# Tuning a minibinder against an I36 peptidase inhibitor

The target is a peptidase inhibitor family I36 protein from Streptosporangiaceae, or possibly one domain of it.

Target sequence: MHPRKAITALTLACAMVATPAASASAAASASASAKPNLRACYDGKCKFTFTRGVNFRISSRYYGFSRVYVSKEYMGGMFNQDMVVVRAPGMTSSLGEGARGEFRYGKKRTLNFRVLSITDRGATIRFEG

Starting minibinder: MKLRRIKSNGKPMFSILMDADDLKDPKAEKFLKELRELAEVDDEITSFSFIPEEKVEEIKKLAEKYGFEVEEV

Predicted structure:
């Protein structure tokens, strides 16, 4: 008769030692990059479909900012529909289906993007550099 | 700032595009506050698409009130 009680309580205590997050070997950013080609967005030229908000790194040498966020959000008021929201530091663009947007930071290269489609489940956007 | 005509669902729609230089203008914050009130949105949007054609003149007048040049593209 083995009361395995001590094993369960004790072993997990040691497992909680500071490094359950180290099992973040999955931290190879696999969970953050569910979509293919987000690394392909580094030069500002890529196309992807998303169902949840995503973000990716971009060349700050080219564009003057290093990260872009993309989400689909319901926009009330005048718009009253789902919109794609693209964000960079200090700049936020709200776009309907077929709309084009751009971010220009000083004298750096303009980042151009266009929403190709918006569905109930997500959206497709193309960054055109 | 730029005003861009687009088509969506066969209907003419417009976008207002503000770049970082526009946003550095000391009048940009108040302009955007009034624009967001006009659009009835509470997000910190700085560039808007899907503006209906009937609202374009009102937005142009608002931009002129704050001294923004509107470039139609």
């Amino acid at each position: 008769m083995h009361p395995r009680k001590a094993i369960t309580a004790l072993t997990l205590a040691c497992a909680m030692v500071a490094t359950p997050a180290a099992s973040a070997s999955a931290a190879a950013s696999a969970s953050a990059s569910a979509k293919p080609n987000l690394r392909a967005c580094y030069d500002g030229k890529c196309k992807f479909t998303f169902t949840r908000g995503v973000n990716f790194r971009i060349s700050s040498r080219y564009y003057g900012f290093s990260r872009v966020y993309v989400s689909k959000e319901y926009m009330g008021g005048m718009f009253n529909q789902d919109m794609v929201v693209v964000r960079a530091p200090g700049m936020t663009s709200s776009l309907g289906e077929g709309a084009r947007g751009e971010f220009r930071y000083g004298k750096k290269r303009t980042l151009n993007f266009r929403v190709l489609s918006i569905t109930d489940r997500g959206a497709t956007i193309r960054f055109e550099g | 700032m730029k005003l861009r005509r687009i088509k969506s669902n066969g209907k003419p729609m417009f976008s207002i595009l503000m770049d970082a230089d526009d946003l550095k203008d000391p009048k940009a914050e108040k302009f955007l506050k009034e624009l967001r009130e006009l659009a009835e949105v509470d997000d910190e949007i700085t560039s808007f698409s899907f503006i209906p054609e009937e609202k374009v003149e009102e937005i142009k007048k608002l931009a002129e009130k704050y001294g923004f040049e509107v470039e139609e593209v």

Every structure here is computed, and every reported effect comes from a model's assessment of the predicted interface rather than from a measurement.

## 1. L23I

Leu23, in the binder's first helix, only grazes the target's Gly90 and Met91. Would L23I help or hurt the interaction?

It is predicted to hurt, so the starting design remains the parent. The candidate has no reliably modelled position on the target, leaving no new contacts to inspect. Isoleucine branches closer to the backbone than leucine, which may suit this helix less well.

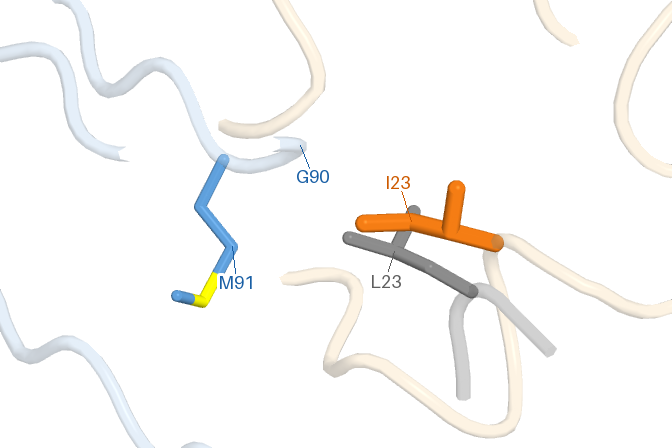
L23I beside target Gly90 and Met91, with the old side chain in gray, the new one in orange and target residues in blue. Here and below, any dashes link polar atoms that lie close in one sampled model; the description keeps to bonds found in a majority of the models.

## 2. A39L

Ala39, in the binder's second helix, forms a backbone hydrogen bond with target Met78 and rests against both Met78 and Phe79. Which way does binding move with A39L?

Sharply upward in the prediction, and this candidate becomes the parent. Leu39 keeps the same hydrogen bond and the same partners. Its larger side chain probably fills the space against these two hydrophobic residues more completely than a lone methyl group can.

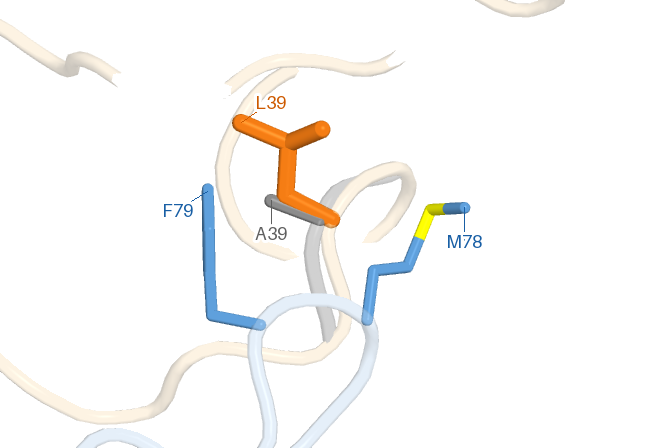
A39L with target Met78 and Phe79.

## 3. D43Q

The binder's loop residue Asp43 sits close to target Glu73, putting two negative charges together. Does the D43Q candidate bind less well than the parent?

No, it is predicted to bind better, and the mutation is kept. Gln43 hydrogen-bonds to the backbone of target Tyr74 and lies against Met75. Those gains and the relief of repulsion likely outweigh the contacts that binder Phe50 loses with target Gln81 and Glu97.

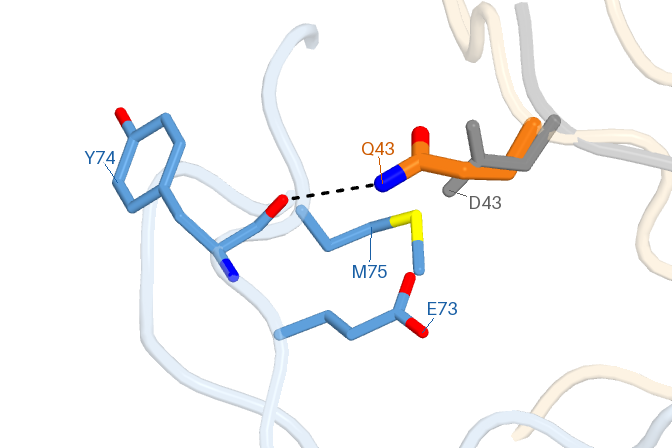
D43Q with target Glu73, Tyr74 and Met75.

## 4. P52W

Pro52, in a binder loop, leans on target Met78. Does P52W hurt or help?

It hurts predicted binding, and proline stays. Trp52 still meets Met78 but finds no new partner for its large ring. The contacts do not explain the drop, though the loop may benefit from proline's rigidity.

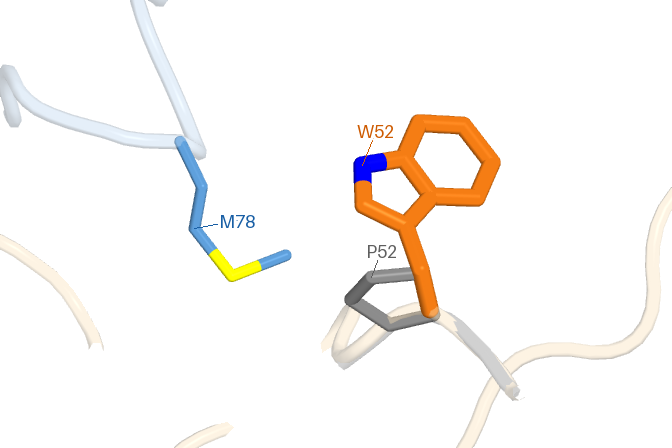
P52W next to target Met78.

## 5. S8H

In the parent, Ser8 on the binder's first strand has no consistent contact with the target. Is S8H beneficial, detrimental or neutral?

Beneficial, according to the model, and His8 is carried forward. It only brushes target Glu97, too faint a contact to account for the gain with any confidence.

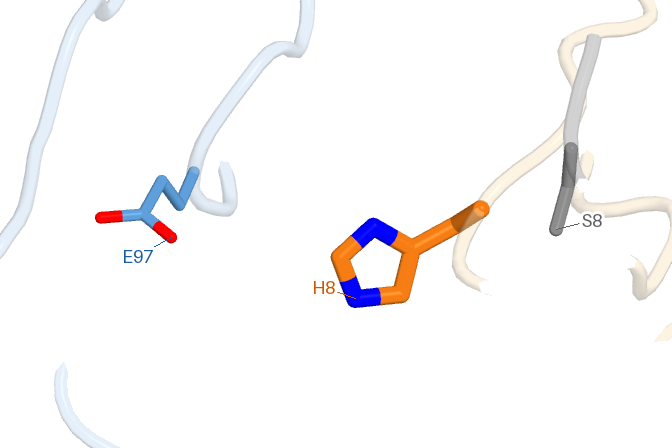
S8H near target Glu97, with the old binder laid onto the new pose.

## 6. E40Q

Glu40, just past the binder's second helix, lies against Gly77 in a target loop. Would E40Q help or hurt?

Neither, really: predicted binding is about the same, and the parent is retained. Gln40 stays against Gly77 and adds a hydrogen bond between the two backbones. The negative charge appears dispensable here.

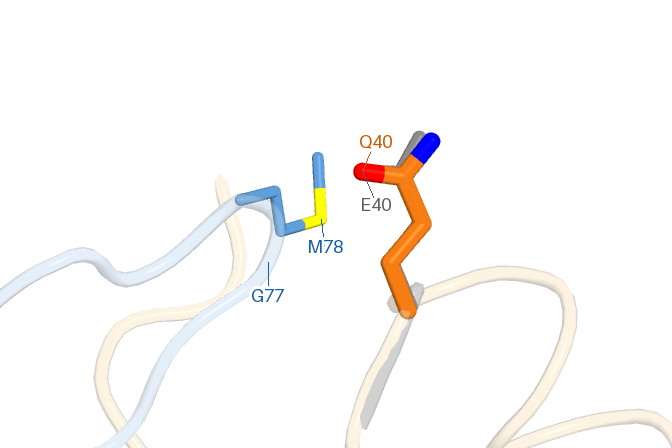
E40Q with target Gly77 and Met78.

## 7. E40K

E40K reverses the charge of the same binder glutamate, which touches target Gly77. In which direction does binding shift?

The prediction shows no real shift, so Glu40 stays. Lys40 makes the same contact and backbone hydrogen bond with Gly77 as glutamine. Glycine offers no side chain to pair with, which may be why charge matters so little.

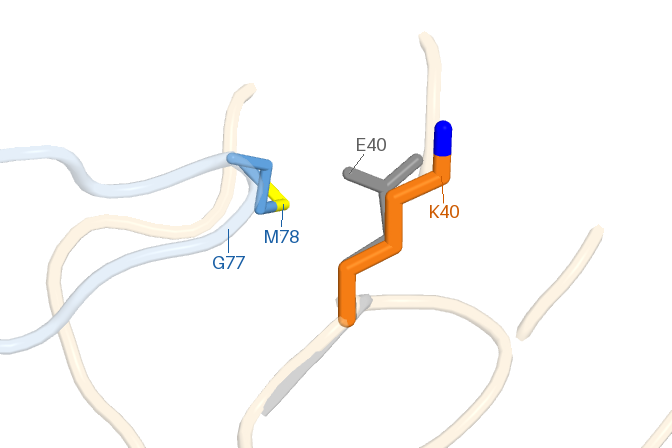
E40K with target Gly77 and Met78.

## 8. L17F

Leu17, on the binder's second strand, sits against target Glu102. Does L17F bind less well than the parent?

Yes, it is expected to bind less well, and it is set aside. Phe17 spreads across target Arg100, Gly101 and Glu102, so touching more residues is no guarantee of a better fit. The rigid ring may crowd a spot where binder Lys2 and Arg4 also reach for that glutamate.

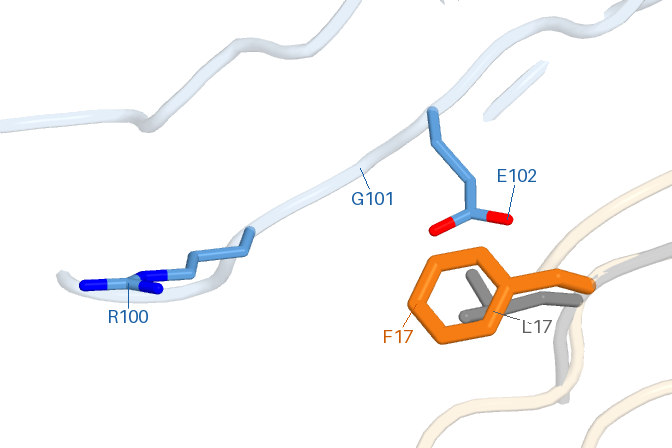
L17F with target Arg100, Gly101 and Glu102.

## 9. F50P

The binder's loop residue Phe50 contacts target Phe79, Gly96 and Glu97. Does F50P hurt or help binding?

It hurts in the model, and the parent stands. Pro50 only skims target Phe79, Met83 and Gly96. Binder Leu39 loses touch with target Phe79, and binder Ser49 loses its contact with target Leu95 and a hydrogen bond to Ser94.

New hydrogen bonds, from binder His8 and Ser49 to the target backbone at Glu97 and Gly96 respectively, do not make up the difference. Proline's constrained backbone probably shifts the surrounding loop.

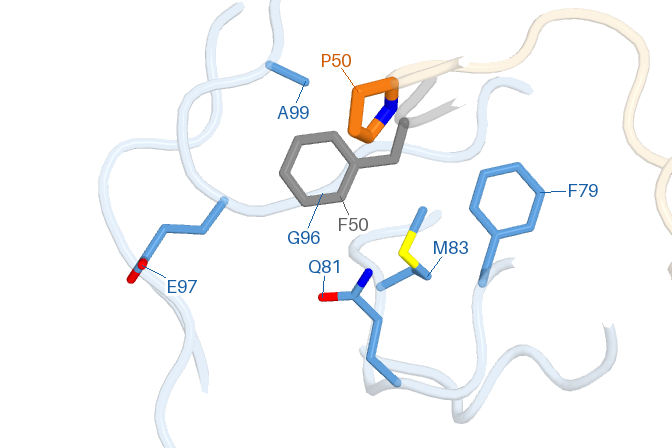
F50P with target Phe79, Gln81, Met83, Gly96, Glu97 and Ala99.

## 10. F48T

Phe48, in the same binder loop, rests on target Phe79. Is F48T beneficial, detrimental or neutral?

Strongly detrimental to predicted binding, so Phe48 remains. Thr48 hydrogen-bonds to the backbone of target Ser94, while binder Gln43 and Ser47 gain hydrogen bonds to target Glu73 and Ser93, respectively. But the aromatic contact is gone, and binder Ile45 comes away from target Met75, Thr92 and Ser94. The added polar contacts seem a poor exchange for that packing.

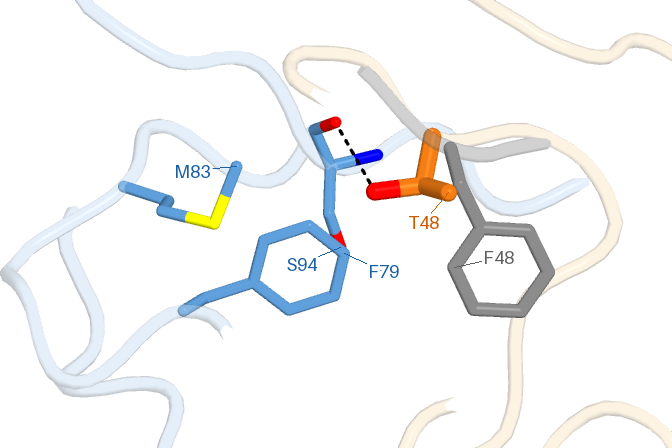
F48T with target Phe79, Met83 and Ser94.

## 11. I45A

Ile45 reaches from the binder loop to Met75, Thr92 and Ser94 on the target's strands. Which way does I45A move binding?

Steeply downward, by prediction, and the mutation is dropped. The model cannot place this candidate on the target with confidence. Alanine is probably too short to span those residues, which suggests that isoleucine anchors the loop.

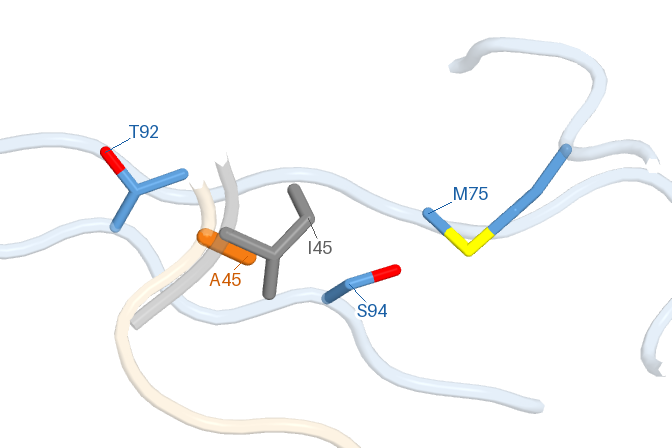
I45A with target Met75, Thr92 and Ser94.

## 12. K2Y

Lys2, on the binder's first strand, forms a salt bridge with target Glu102. Does K2Y bind less well than the parent?

Yes, far less well in the prediction, so lysine is kept. Tyr2 makes only a glancing contact with target Arg104. An uncharged ring cannot replace the salt bridge, and that loss is the likely cause.

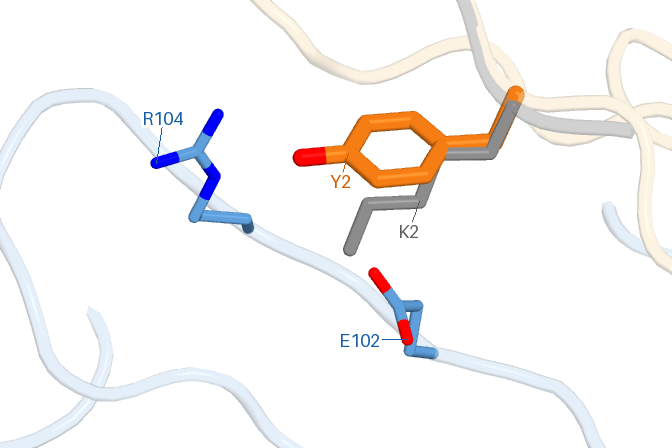
K2Y with target Glu102 and Arg104.

## 13. I6M

Further along that binder strand, Ile6 has no dependable target contact in the parent. Does I6M hurt or help?

It helps modelled binding, and this candidate becomes the parent. Met6 settles against target Ala99, although binder Ser49 loses contact with target Leu95. Methionine's longer, more flexible chain plausibly reaches a small hydrophobic patch that isoleucine does not hold steadily.

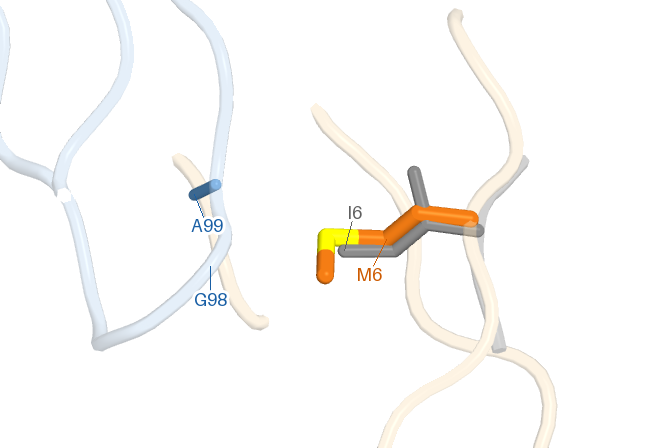
I6M with target Gly98 and Ala99.

## 14. F50N

In this parent, binder Phe50 touches target Phe79, Gln81, Gly96, Glu97 and Ala99. Is F50N beneficial, detrimental or neutral?

Neutral, as computed, and Phe50 stays. Asn50 sits against target Phe79 and Met83 and hydrogen-bonds to the backbone of Gly96, perhaps offsetting the missing ring. Although the parents differ, this suggests that proline's trouble here involves more than losing an aromatic side chain.

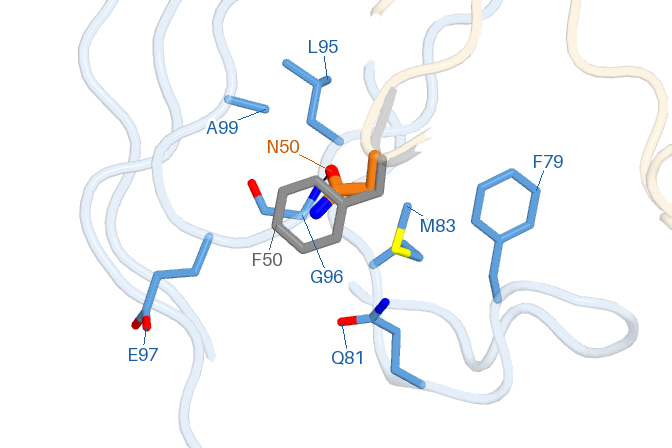
F50N among target residues including Phe79, Gln81, Met83 and Gly96.

## 15. E44Q

Glu44, in the binder loop, is only just within reach of target Thr92. Would E44Q help or hurt?

Neither, as far as the prediction can tell, and the parent is unchanged. Gln44 is just as loosely associated with Thr92, and binder Phe50 loses its contact with target Ala99 at no evident cost. Position 44 seems peripheral to the interface.

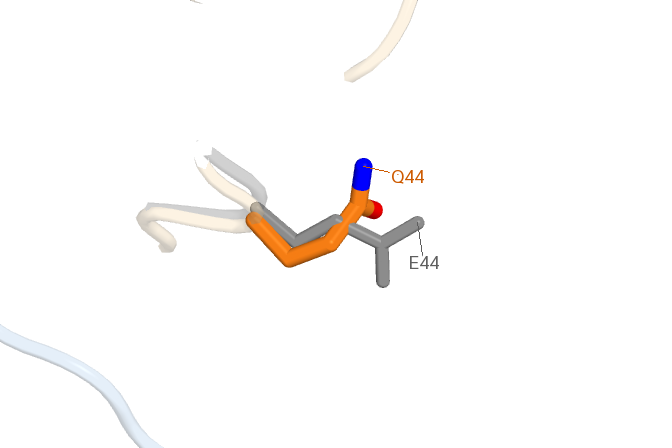
E44Q, with no target residue close enough to be drawn.

## 16. L23H

Binder Leu23 now rests against target Met91. In which direction does L23H take binding?

Far downward in the model, so leucine stays. His23 hydrogen-bonds to the backbone of target Gly90 but gives up the Met91 contact. Since isoleucine also fares worse, this helix position probably depends on leucine's shape as well as its hydrophobicity.

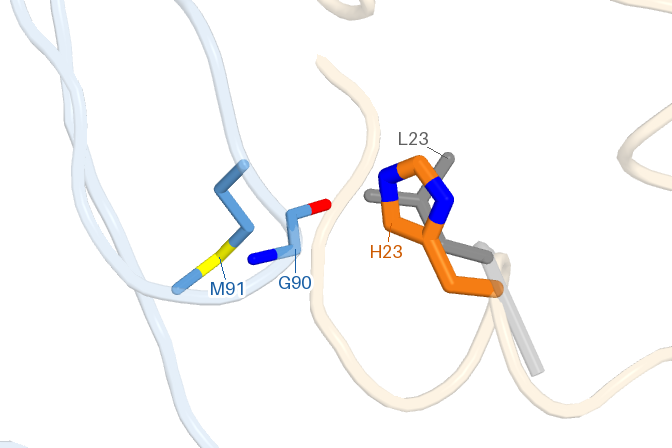
L23H with target Gly90 and Met91.

## 17. E40R

Binder Glu40 still lies against target Gly77. With a long, positive side chain there, does E40R bind less well than the parent?

No, it is predicted to bind about as well, and the parent is retained. Arg40 keeps the Gly77 contact and adds the backbone hydrogen bond seen with glutamine and lysine, while binder Phe50 loses touch with target Ala99. Again, the side chain at position 40 appears to matter little.

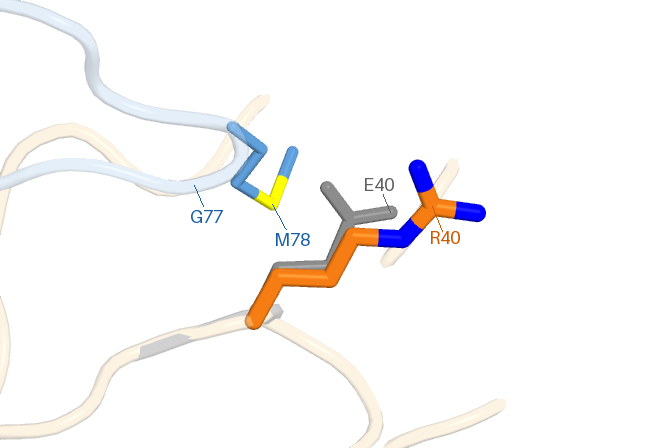
E40R with target Gly77 and Met78.

## The resulting design

The best design overall is the candidate from step 13, carrying I6M/S8H/A39L/D43Q. It is predicted to bind far better than the start, and its interface is modelled with confidence.

Final sequence: MKLRRMKHNGKPMFSILMDADDLKDPKAEKFLKELRELLEVDQEITSFSFIPEEKVEEIKKLAEKYGFEVEEV

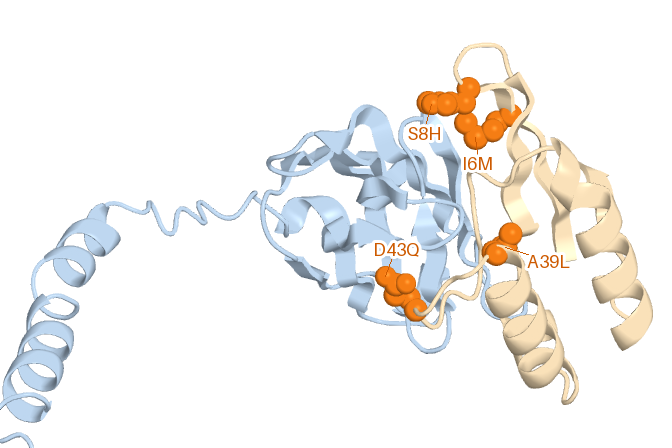
The whole final complex, with the target in pale blue, the binder in pale orange and the side chains that differ from the start as orange spheres.

## What this target wants from a binder

The predictions favor substantial hydrophobic side chains against the target's Met75, Met78 and Phe79. Binder Leu39 brings the largest computed gain, and shrinking Ile45 or Phe48 is very costly. Alongside them, binder Thr46, Ser47 and Ser49 pair backbone to backbone with target Thr92 and Ser94, though no mutation tests those positions. The model also prefers binder Leu23 by target Met91 and binder Met6 by target Ala99.

Charge appears to count where the target is charged. The favored design sets binder Lys2 and Arg4 against target Glu102, and binder Asp19 against target Arg104, with only Lys2 tested directly. Near target Glu73, neutral glutamine at binder position 43 does better than aspartate. Histidine is favored at binder position 8, for unclear reasons.

Binder positions 40 and 44 tolerate the polar replacements tried, and position 50 accepts asparagine as well as phenylalanine. The predictions argue against proline at 50, bulkier aromatic rings at 17 and 52, isoleucine or histidine at 23, and giving up the positive charge at 2. They also caution against trading the packing at 23 or 48 for a hydrogen bond.